Binder design against a CinA C-terminal domain

The site on this CinA C-terminal domain-containing protein from Bacteroidota poses a mixed chemical problem. It sets a strand's backbone beside hydrophobic side chains and polar helix surfaces, so a binder must cover nonpolar area while still providing for the hydrogen-bonding groups it shields from water. All structures and binding outcomes here are computed, not measured.

Target sequence: MSSLEKVIASKFKELNKTLSIAESCTGGSICSKIVSNDGASSYFKGGVVCYSTESKINILGLDAKTINNYSVVSKEVCELMAISVKNLFNSDFSIATTGNAGPGKGESNAKIGKVFISVATENNVNTYELNFDGDRKKVINNTILRALELLNDNL

Starting 94-residue minibinder: MEEAKLRRYVALAKLIARNMFRQQGIDFDPDSPDFQITIVPKVDDPPPGAVVEVLFPGEPPVELRVVREGDRATIWVYDPDDDTYTEVVFERIR

Here is the predicted structure of the unmutated complex.
């Protein structure tokens, strides 16, 4: 059991602030990690898993021109995902992830293991470009851990 | 129970529609005469659309199918109890 989830929950409770999450390549696993803690309902407003380019457009409101210009695996798209999910749930903070976990390229030309993580706070959006080694499972697991670490760093 | 479930599905659909319209610069108010809302429960085979899972604490994931076409948003909320969808259509008519 990682104490990181408990530390995050304690910080949100102390701040009286809320969180939402938008996932793509991680498939809901960050949300699952957060809700595994009984205290999550006090701060976690909800999350969405947007698997496809179409779902990012239709749910998160990214326009097709932005995706065509930058790719779904990009800083720009990841930041827009974080901003959009924060607005969707009216939360104070959000996490968004997009990346290529493999084994194929998916909907982008991004190298396998390239992942973006954005943490939106009340005042700004911080985006991190990461490159993980290993197979799909390792890329996803490392993304989950890093997303939680980066969220914690921004609280 | 069926009434409460329908209310939850419609509430979720409204949340999603509000976000979709806001991204177009449209301030969504479901009580405004500027919008028409149509609810069709127990749809067996909705057309293809963007599949999204929405997660809330303490609840199982909720599957949605979503299509946005300008002033119109259609959201199908999956009901695993009977393998049907509730279709909620939001259309700006002003």
């Amino acid at each position: 059991m990682s104490s990181l989830e408990k530390v995050i929950a304690s910080k949100f409770k102390e701040l009286n602030k809320t969180l939402s999450i938008a996932e793509s390549c991680t498939g809901g696993s960050i949300c699952s990690k957060i809700v595994s803690n009984d205290g999550a309902s006090s701060y976690f407003k909800g999350g969405v898993v947007c698997y496809s380019t179409e779902s990012k457009i239709n749910i998160l409101g990214l326009d097709a021109k932005t995706i065509n210009n930058y790719s779904v695996v990009s800083k720009e798209v990841c930041e827009l995902m974080a901003i959009s999910v924060k607005n969707l749930f009216n939360s104070d903070f959000s996490i968004a992830t997009t990346g290529n976990a493999g084994p194929g390229k998916g909907e982008s030309n991004a190298k396998i293991g390239k992942v973006f993580i954005s943490v939106a706070t009340e005042n700004n959006v911080n985006t991190y470009e990461l490159n993980f080694d290993g197979d799909r499972k390792k890329v996803i697991n490392n993304t989950i851990l890093r997303a939680l670490e980066l969220l914690n760093d921004n609280l | 129970m069926e009434e409460a479930k329908l209310r939850r599905y419609v509430a979720l659909a409204k949340l999603i529609a509000r976000n979709m319209f806001r991204q177009q610069g449209i301030d969504f108010d479901p009580d405004s005469p500027d919008f028409q809302i149509t609810i069709v429960p127990k749809v067996d085979d909705p057309p293809p659309g963007a599949v999204v899972e929405v997660l809330f604490p303490g609840e199982p994931p909720v599957e949605l199918r979503v299509v946005r076409e300008g002033d119109r948003a259609t959201i199908w909320v999956y009901d695993p109890d009977d393998d049907t969808y509730t279709e909620v259509v939001f259309e700006r008519i002003r």

The binder's second strand pairs with target G47 and V49, while its first helix lies across target I59, L88 and F89. Each mutant is compared with the baseline, the best design so far, which is initially the starting sequence.

1. Due to N to M at position 19, the predicted interaction is undermined. In the binder's first helix, N19 hydrogen-bonds to the backbone of target I59 and touches L88. Methionine contacts both residues, and binder I16 also reaches I59, but the hydrogen bond disappears. The extra nonpolar contact apparently cannot replace it, and the mutation is dropped.

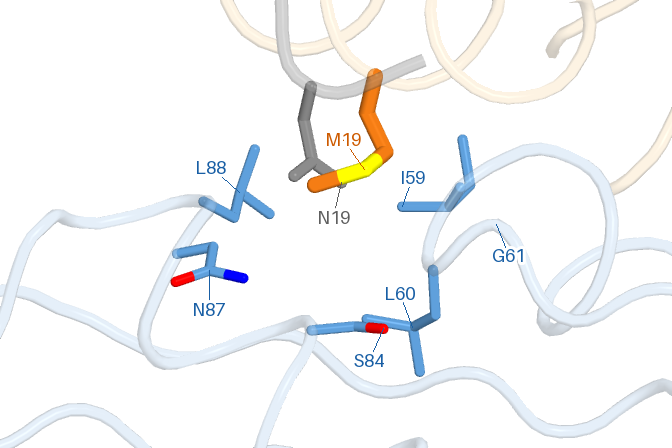
N to M at position 19 near target I59, S84 and L88, with the old side chain gray, the new one orange and target residues blue. Only one of the repeated predictions is pictured each time, with dashes for its possible hydrogen bonds; only those that persist from model to model count as bonds in the text.

2. With E to I at position 53, predicted engagement with the target likely remains steady. This strand residue keeps its backbone hydrogen bond and contact with target V49 but loses Y51, while binder V66 picks up target N58. The pairing probably matters more than the side chain. The baseline keeps E53.

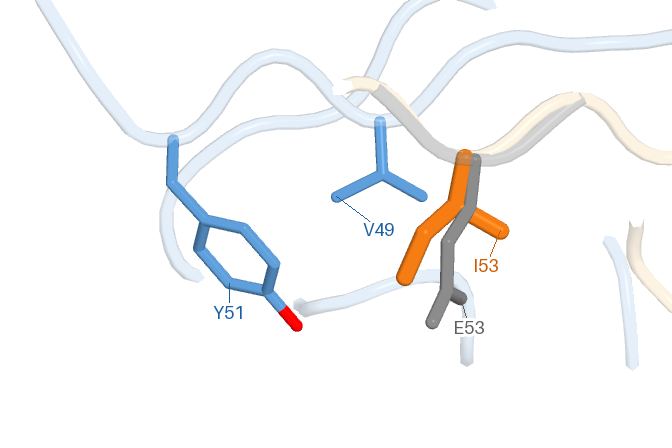
E to I at position 53, beside target V49 and Y51.

3. The mutant with I to V at position 16 is predicted to lower affinity. Helix residue I16 rests against target L88, whereas valine only grazes L88 and I59. Although binder V66 gains target N58, the shorter side chain seems to leave the hydrophobic patch poorly covered. Isoleucine stays.

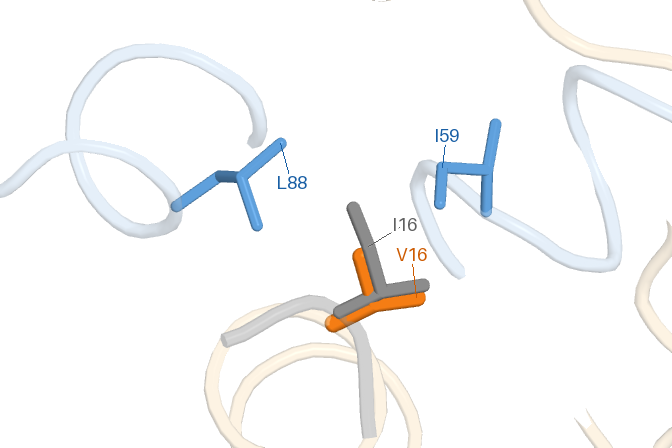
I to V at position 16, facing target I59 and L88.

4. E to R at position 53 leaves the modelled interaction essentially undisturbed. Arginine retains the backbone bond and contact with target V49 and gives up Y51. Even a reversal of charge has little effect, suggesting that the glutamate's charge contributes little. The baseline is unchanged.

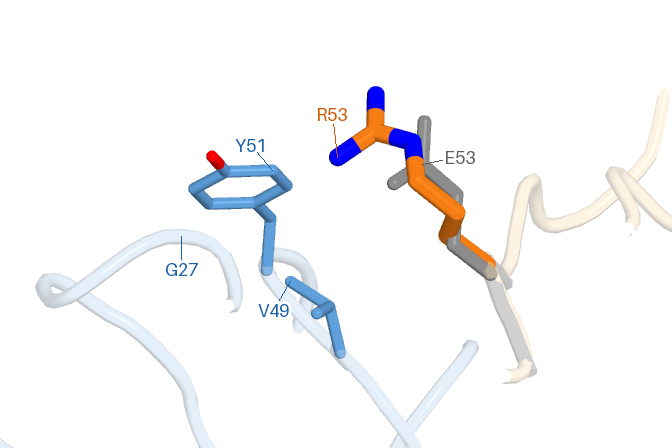
E to R at position 53, with target G27, V49 and Y51.

5. After E to M at position 53, engagement is expected to stay about level. Again target Y51 is lost while the pairing with V49 survives. Branched, charged and flexible nonpolar side chains all serve, as fits a residue working mainly through its backbone. E53 is retained.

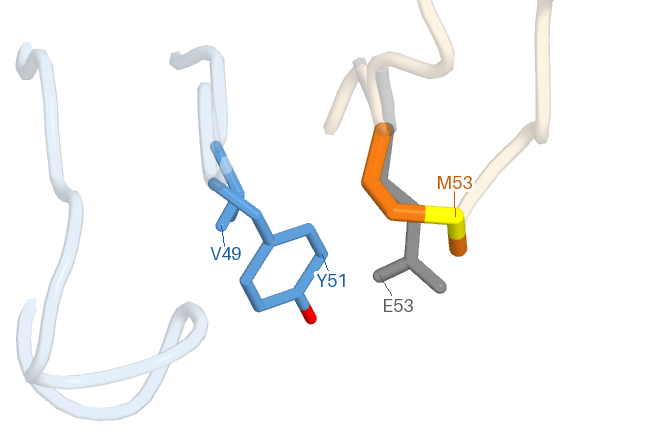
E to M at position 53, next to target V49 and Y51.

6. The mutant with N to Q at position 19 is computed to preserve affinity. The longer amide still hydrogen-bonds to the backbone of target I59, and it touches both I59 and L88. Methionine makes those contacts without the bond and fares worse, which points to the polar group as the useful feature. N19 stays in the baseline.

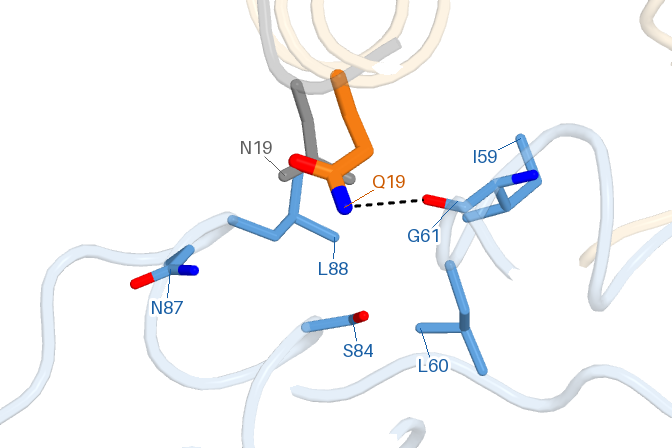
N to Q at position 19, near target I59, S84 and L88.

7. Due to F to Q at position 56, the predicted interaction is greatly reinforced. In the loop after the binder's pairing strand, F56 leans on target F89, while glutamine merely brushes K45 and G46. Elsewhere, binder I16 gains target I59, binder A50 gains N58, and binder V54 loosens from V48. These contacts do not readily explain so large a gain, though removing the ring may let the binder settle better. This mutant becomes the baseline.

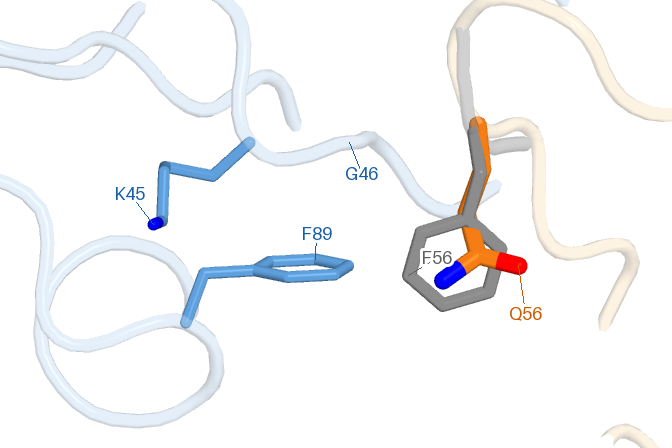
F to Q at position 56, with target K45, G46 and F89.

8. With L to V at position 55, modelled engagement likely holds steady. Both strand residues touch target C31 and form a backbone hydrogen bond with G47. The smaller side chain appears sufficient for that role, but offers no clear gain, so L55 remains.

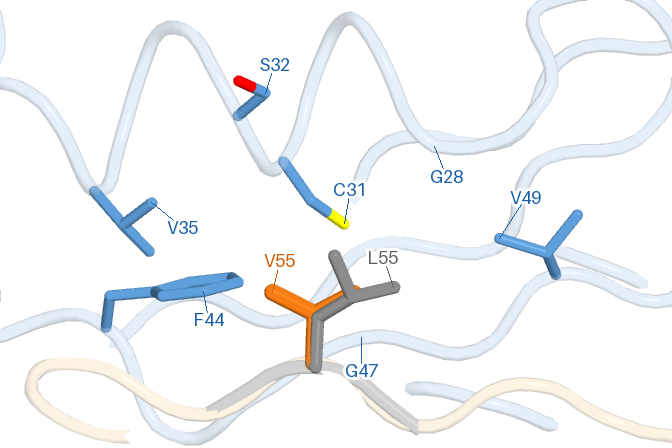
L to V at position 55, among target residues including C31, V35 and G47.

9. The mutant with Y to V at position 9 is predicted to lose affinity. Neither residue, in the binder's first helix, makes a lasting contact with the target, so the interface gives no explanation. Valine's low helix propensity or a loss of internal packing could be responsible. Tyrosine is kept.

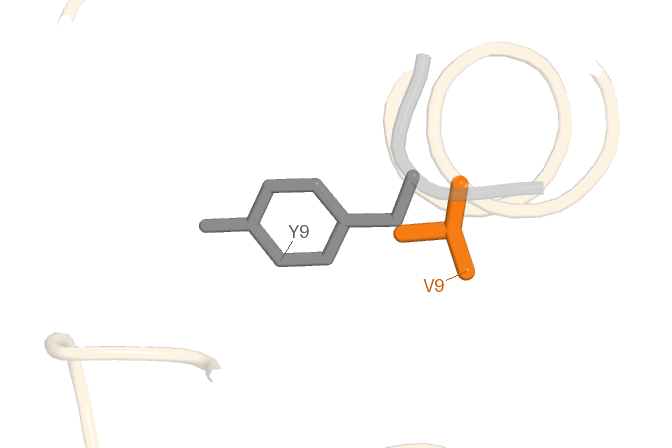
Y to V at position 9, with no target residue close enough to be drawn.

10. V to L at position 54 weakens the computed interaction. From the pairing strand, valine lightly touches target G47, V48 and F89. Leucine sits more firmly against V48 and F89, but binder L15 and I16 both lose target L88. The added bulk may push the binder's helix off its patch, so V54 stays.

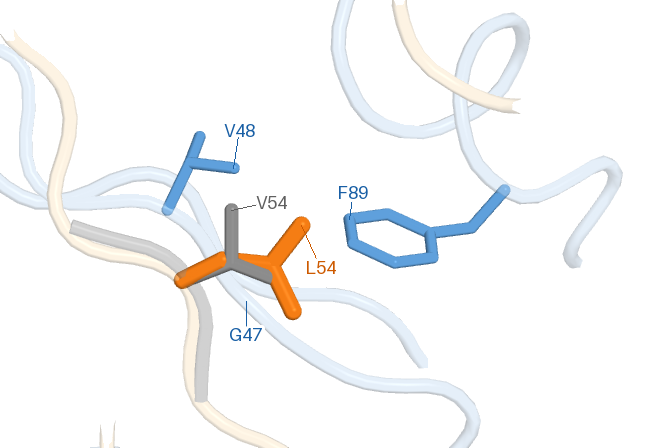
V to L at position 54, against target G47, V48 and F89.

11. With A to L at position 50, predicted engagement fades sharply. Strand residue A50 lies against the target helix carrying E54, S55 and N58. The leucine mutant cannot be placed reliably on the target, so its contacts are unknown. A large side chain plausibly crowds this close approach, and the mutation is discarded.

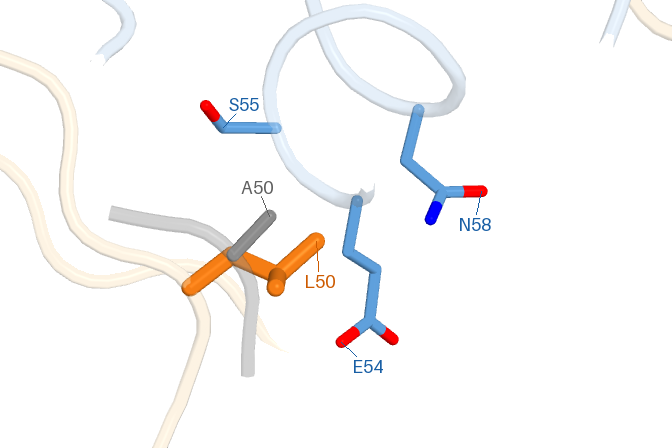
A to L at position 50, by target E54, S55 and N58.

12. The mutant with L to I at position 15 is expected to have lower affinity. From the binder's helix, leucine spans target L88 and F89, whereas isoleucine reaches only L88. The two are isomers, so shape is the likely cause: branching next to the backbone appears to put F89 out of reach. L15 is retained.

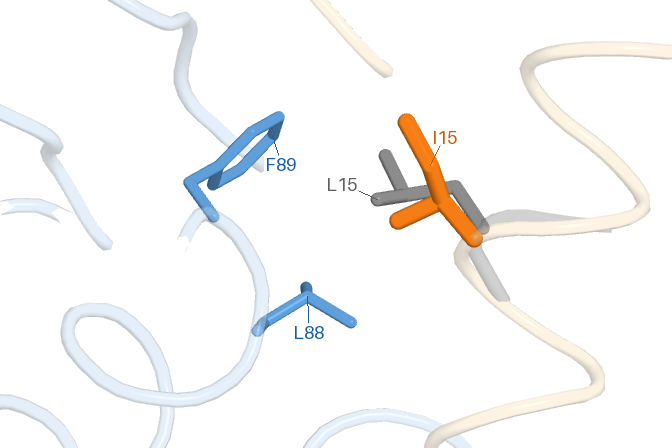
L to I at position 15, facing target L88 and F89.

13. Due to P to Y at position 57, the modelled interaction is severely undermined. Binder P57 nestles against target S41 and F44, and with tyrosine no dependable bound arrangement emerges. The larger ring may not fit, or the loop may need proline's rigidity, and this mutant cannot separate the two. Proline stays.

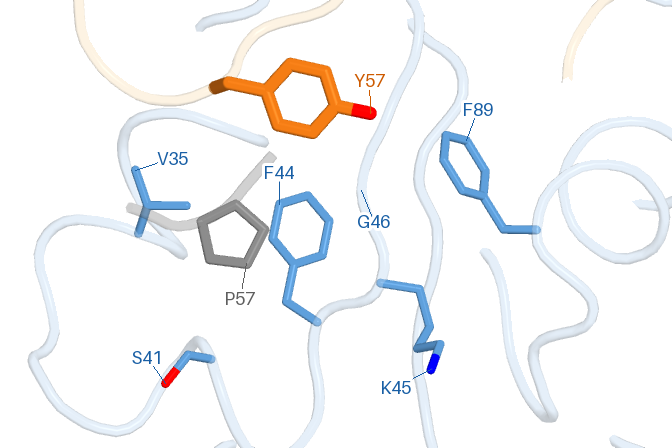
P to Y at position 57, laid onto the earlier design's pose, near target S41, F44 and F89.

14. With A to I at position 50, predicted engagement likely fades. Isoleucine keeps alanine's contacts with target E54, S55 and N58 and adds I59, so lost contact is not the explanation. As with leucine, a bulky hydrophobic group seems ill suited to this largely polar spot. The baseline keeps A50.

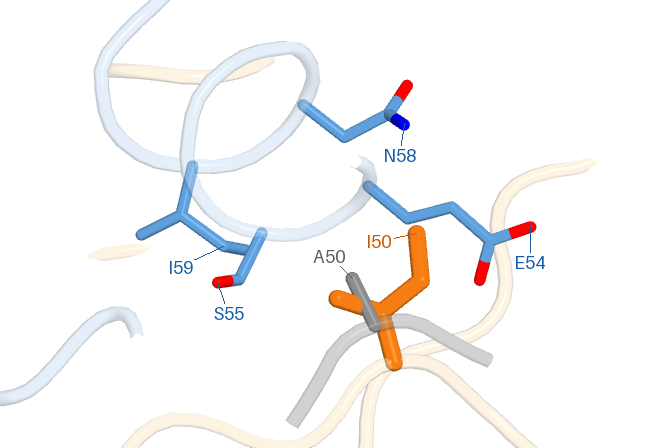
A to I at position 50, with target E54, S55, N58 and I59.

15. The mutant with N to H at position 19 is predicted to enhance affinity. Histidine trades the hydrogen bond to target I59's backbone for one to S84, keeps L88, and also contacts L60, S84 and N87. Binder A50 meanwhile shifts from target N58 to I59. The imidazole ring probably succeeds by combining a hydrogen bond, which methionine lacks, with broader packing than either amide provides. H19 joins Q56 in the new baseline.

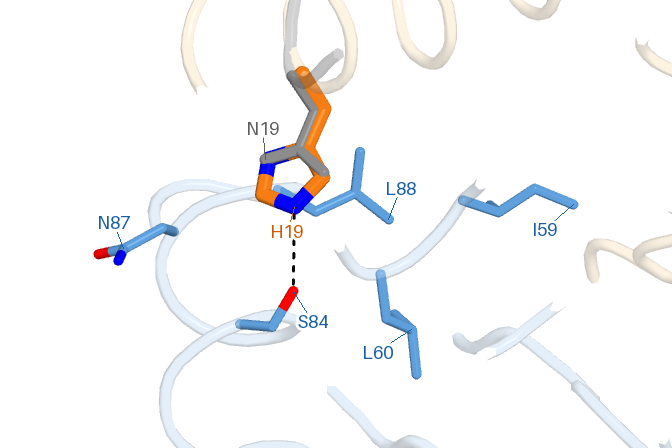
N to H at position 19, among target I59, L60, S84, N87 and L88.

16. A to P at position 50 weakens the predicted interaction. Proline keeps target E54 and S55 but exchanges I59 for N58. Binder V52 gains target S55, while binder L15 loses L88. The ring adds bulk and constrains the backbone, and either could shift the binder's seating. Alanine stays.

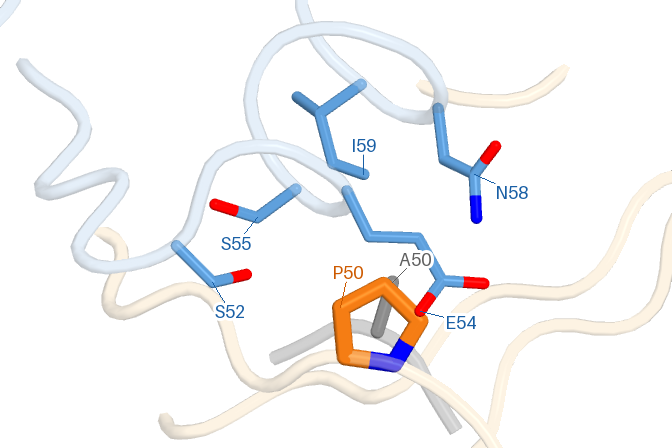
A to P at position 50, near target E54, S55, N58 and I59.

The best design is mutant 15, carrying F to Q at position 56 and N to H at position 19. Its interface is modelled with confidence, and it is predicted to bind far better than the starting design.

Final sequence: MEEAKLRRYVALAKLIARHMFRQQGIDFDPDSPDFQITIVPKVDDPPPGAVVEVLQPGEPPVELRVVREGDRATIWVYDPDDDTYTEVVFERIR

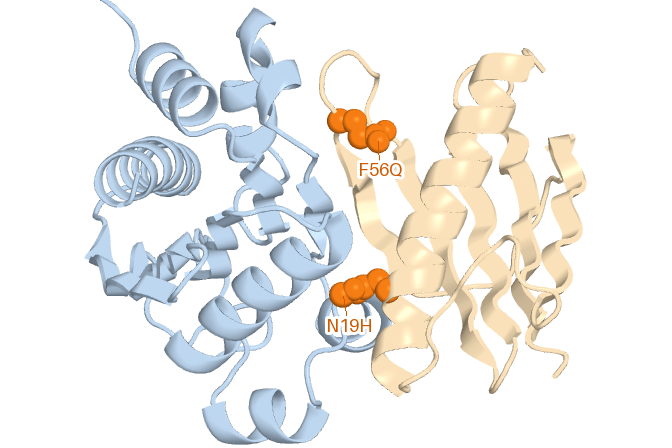
The final complex, with the target pale blue, the binder pale orange and the side chains that differ from the start as orange spheres.

The predictions favor a binder that pairs its backbone with target V49 and G47 through positions 53 and 55. Position 53 tolerates varied side chains, and 55 accepts leucine or valine. The hydrophobic patch of target I59, L88 and F89 is best covered by leucine at binder position 15 and isoleucine at 16. Position 19 favors a hydrogen-bonding side chain, with histidine, bonded to target S84, the best tried. Binder Q23, V52 and V66 also contact the region around target I59 to G61, but their preferences are untested.

Added bulk is the recurring predicted hazard. The models prefer alanine at binder position 50, valine over leucine at 54, glutamine over phenylalanine at 56 and proline over tyrosine at 57. They also disfavor shortening I16, putting methionine at 19, and replacing Y9 with valine, even though that residue makes no lasting contact with the target.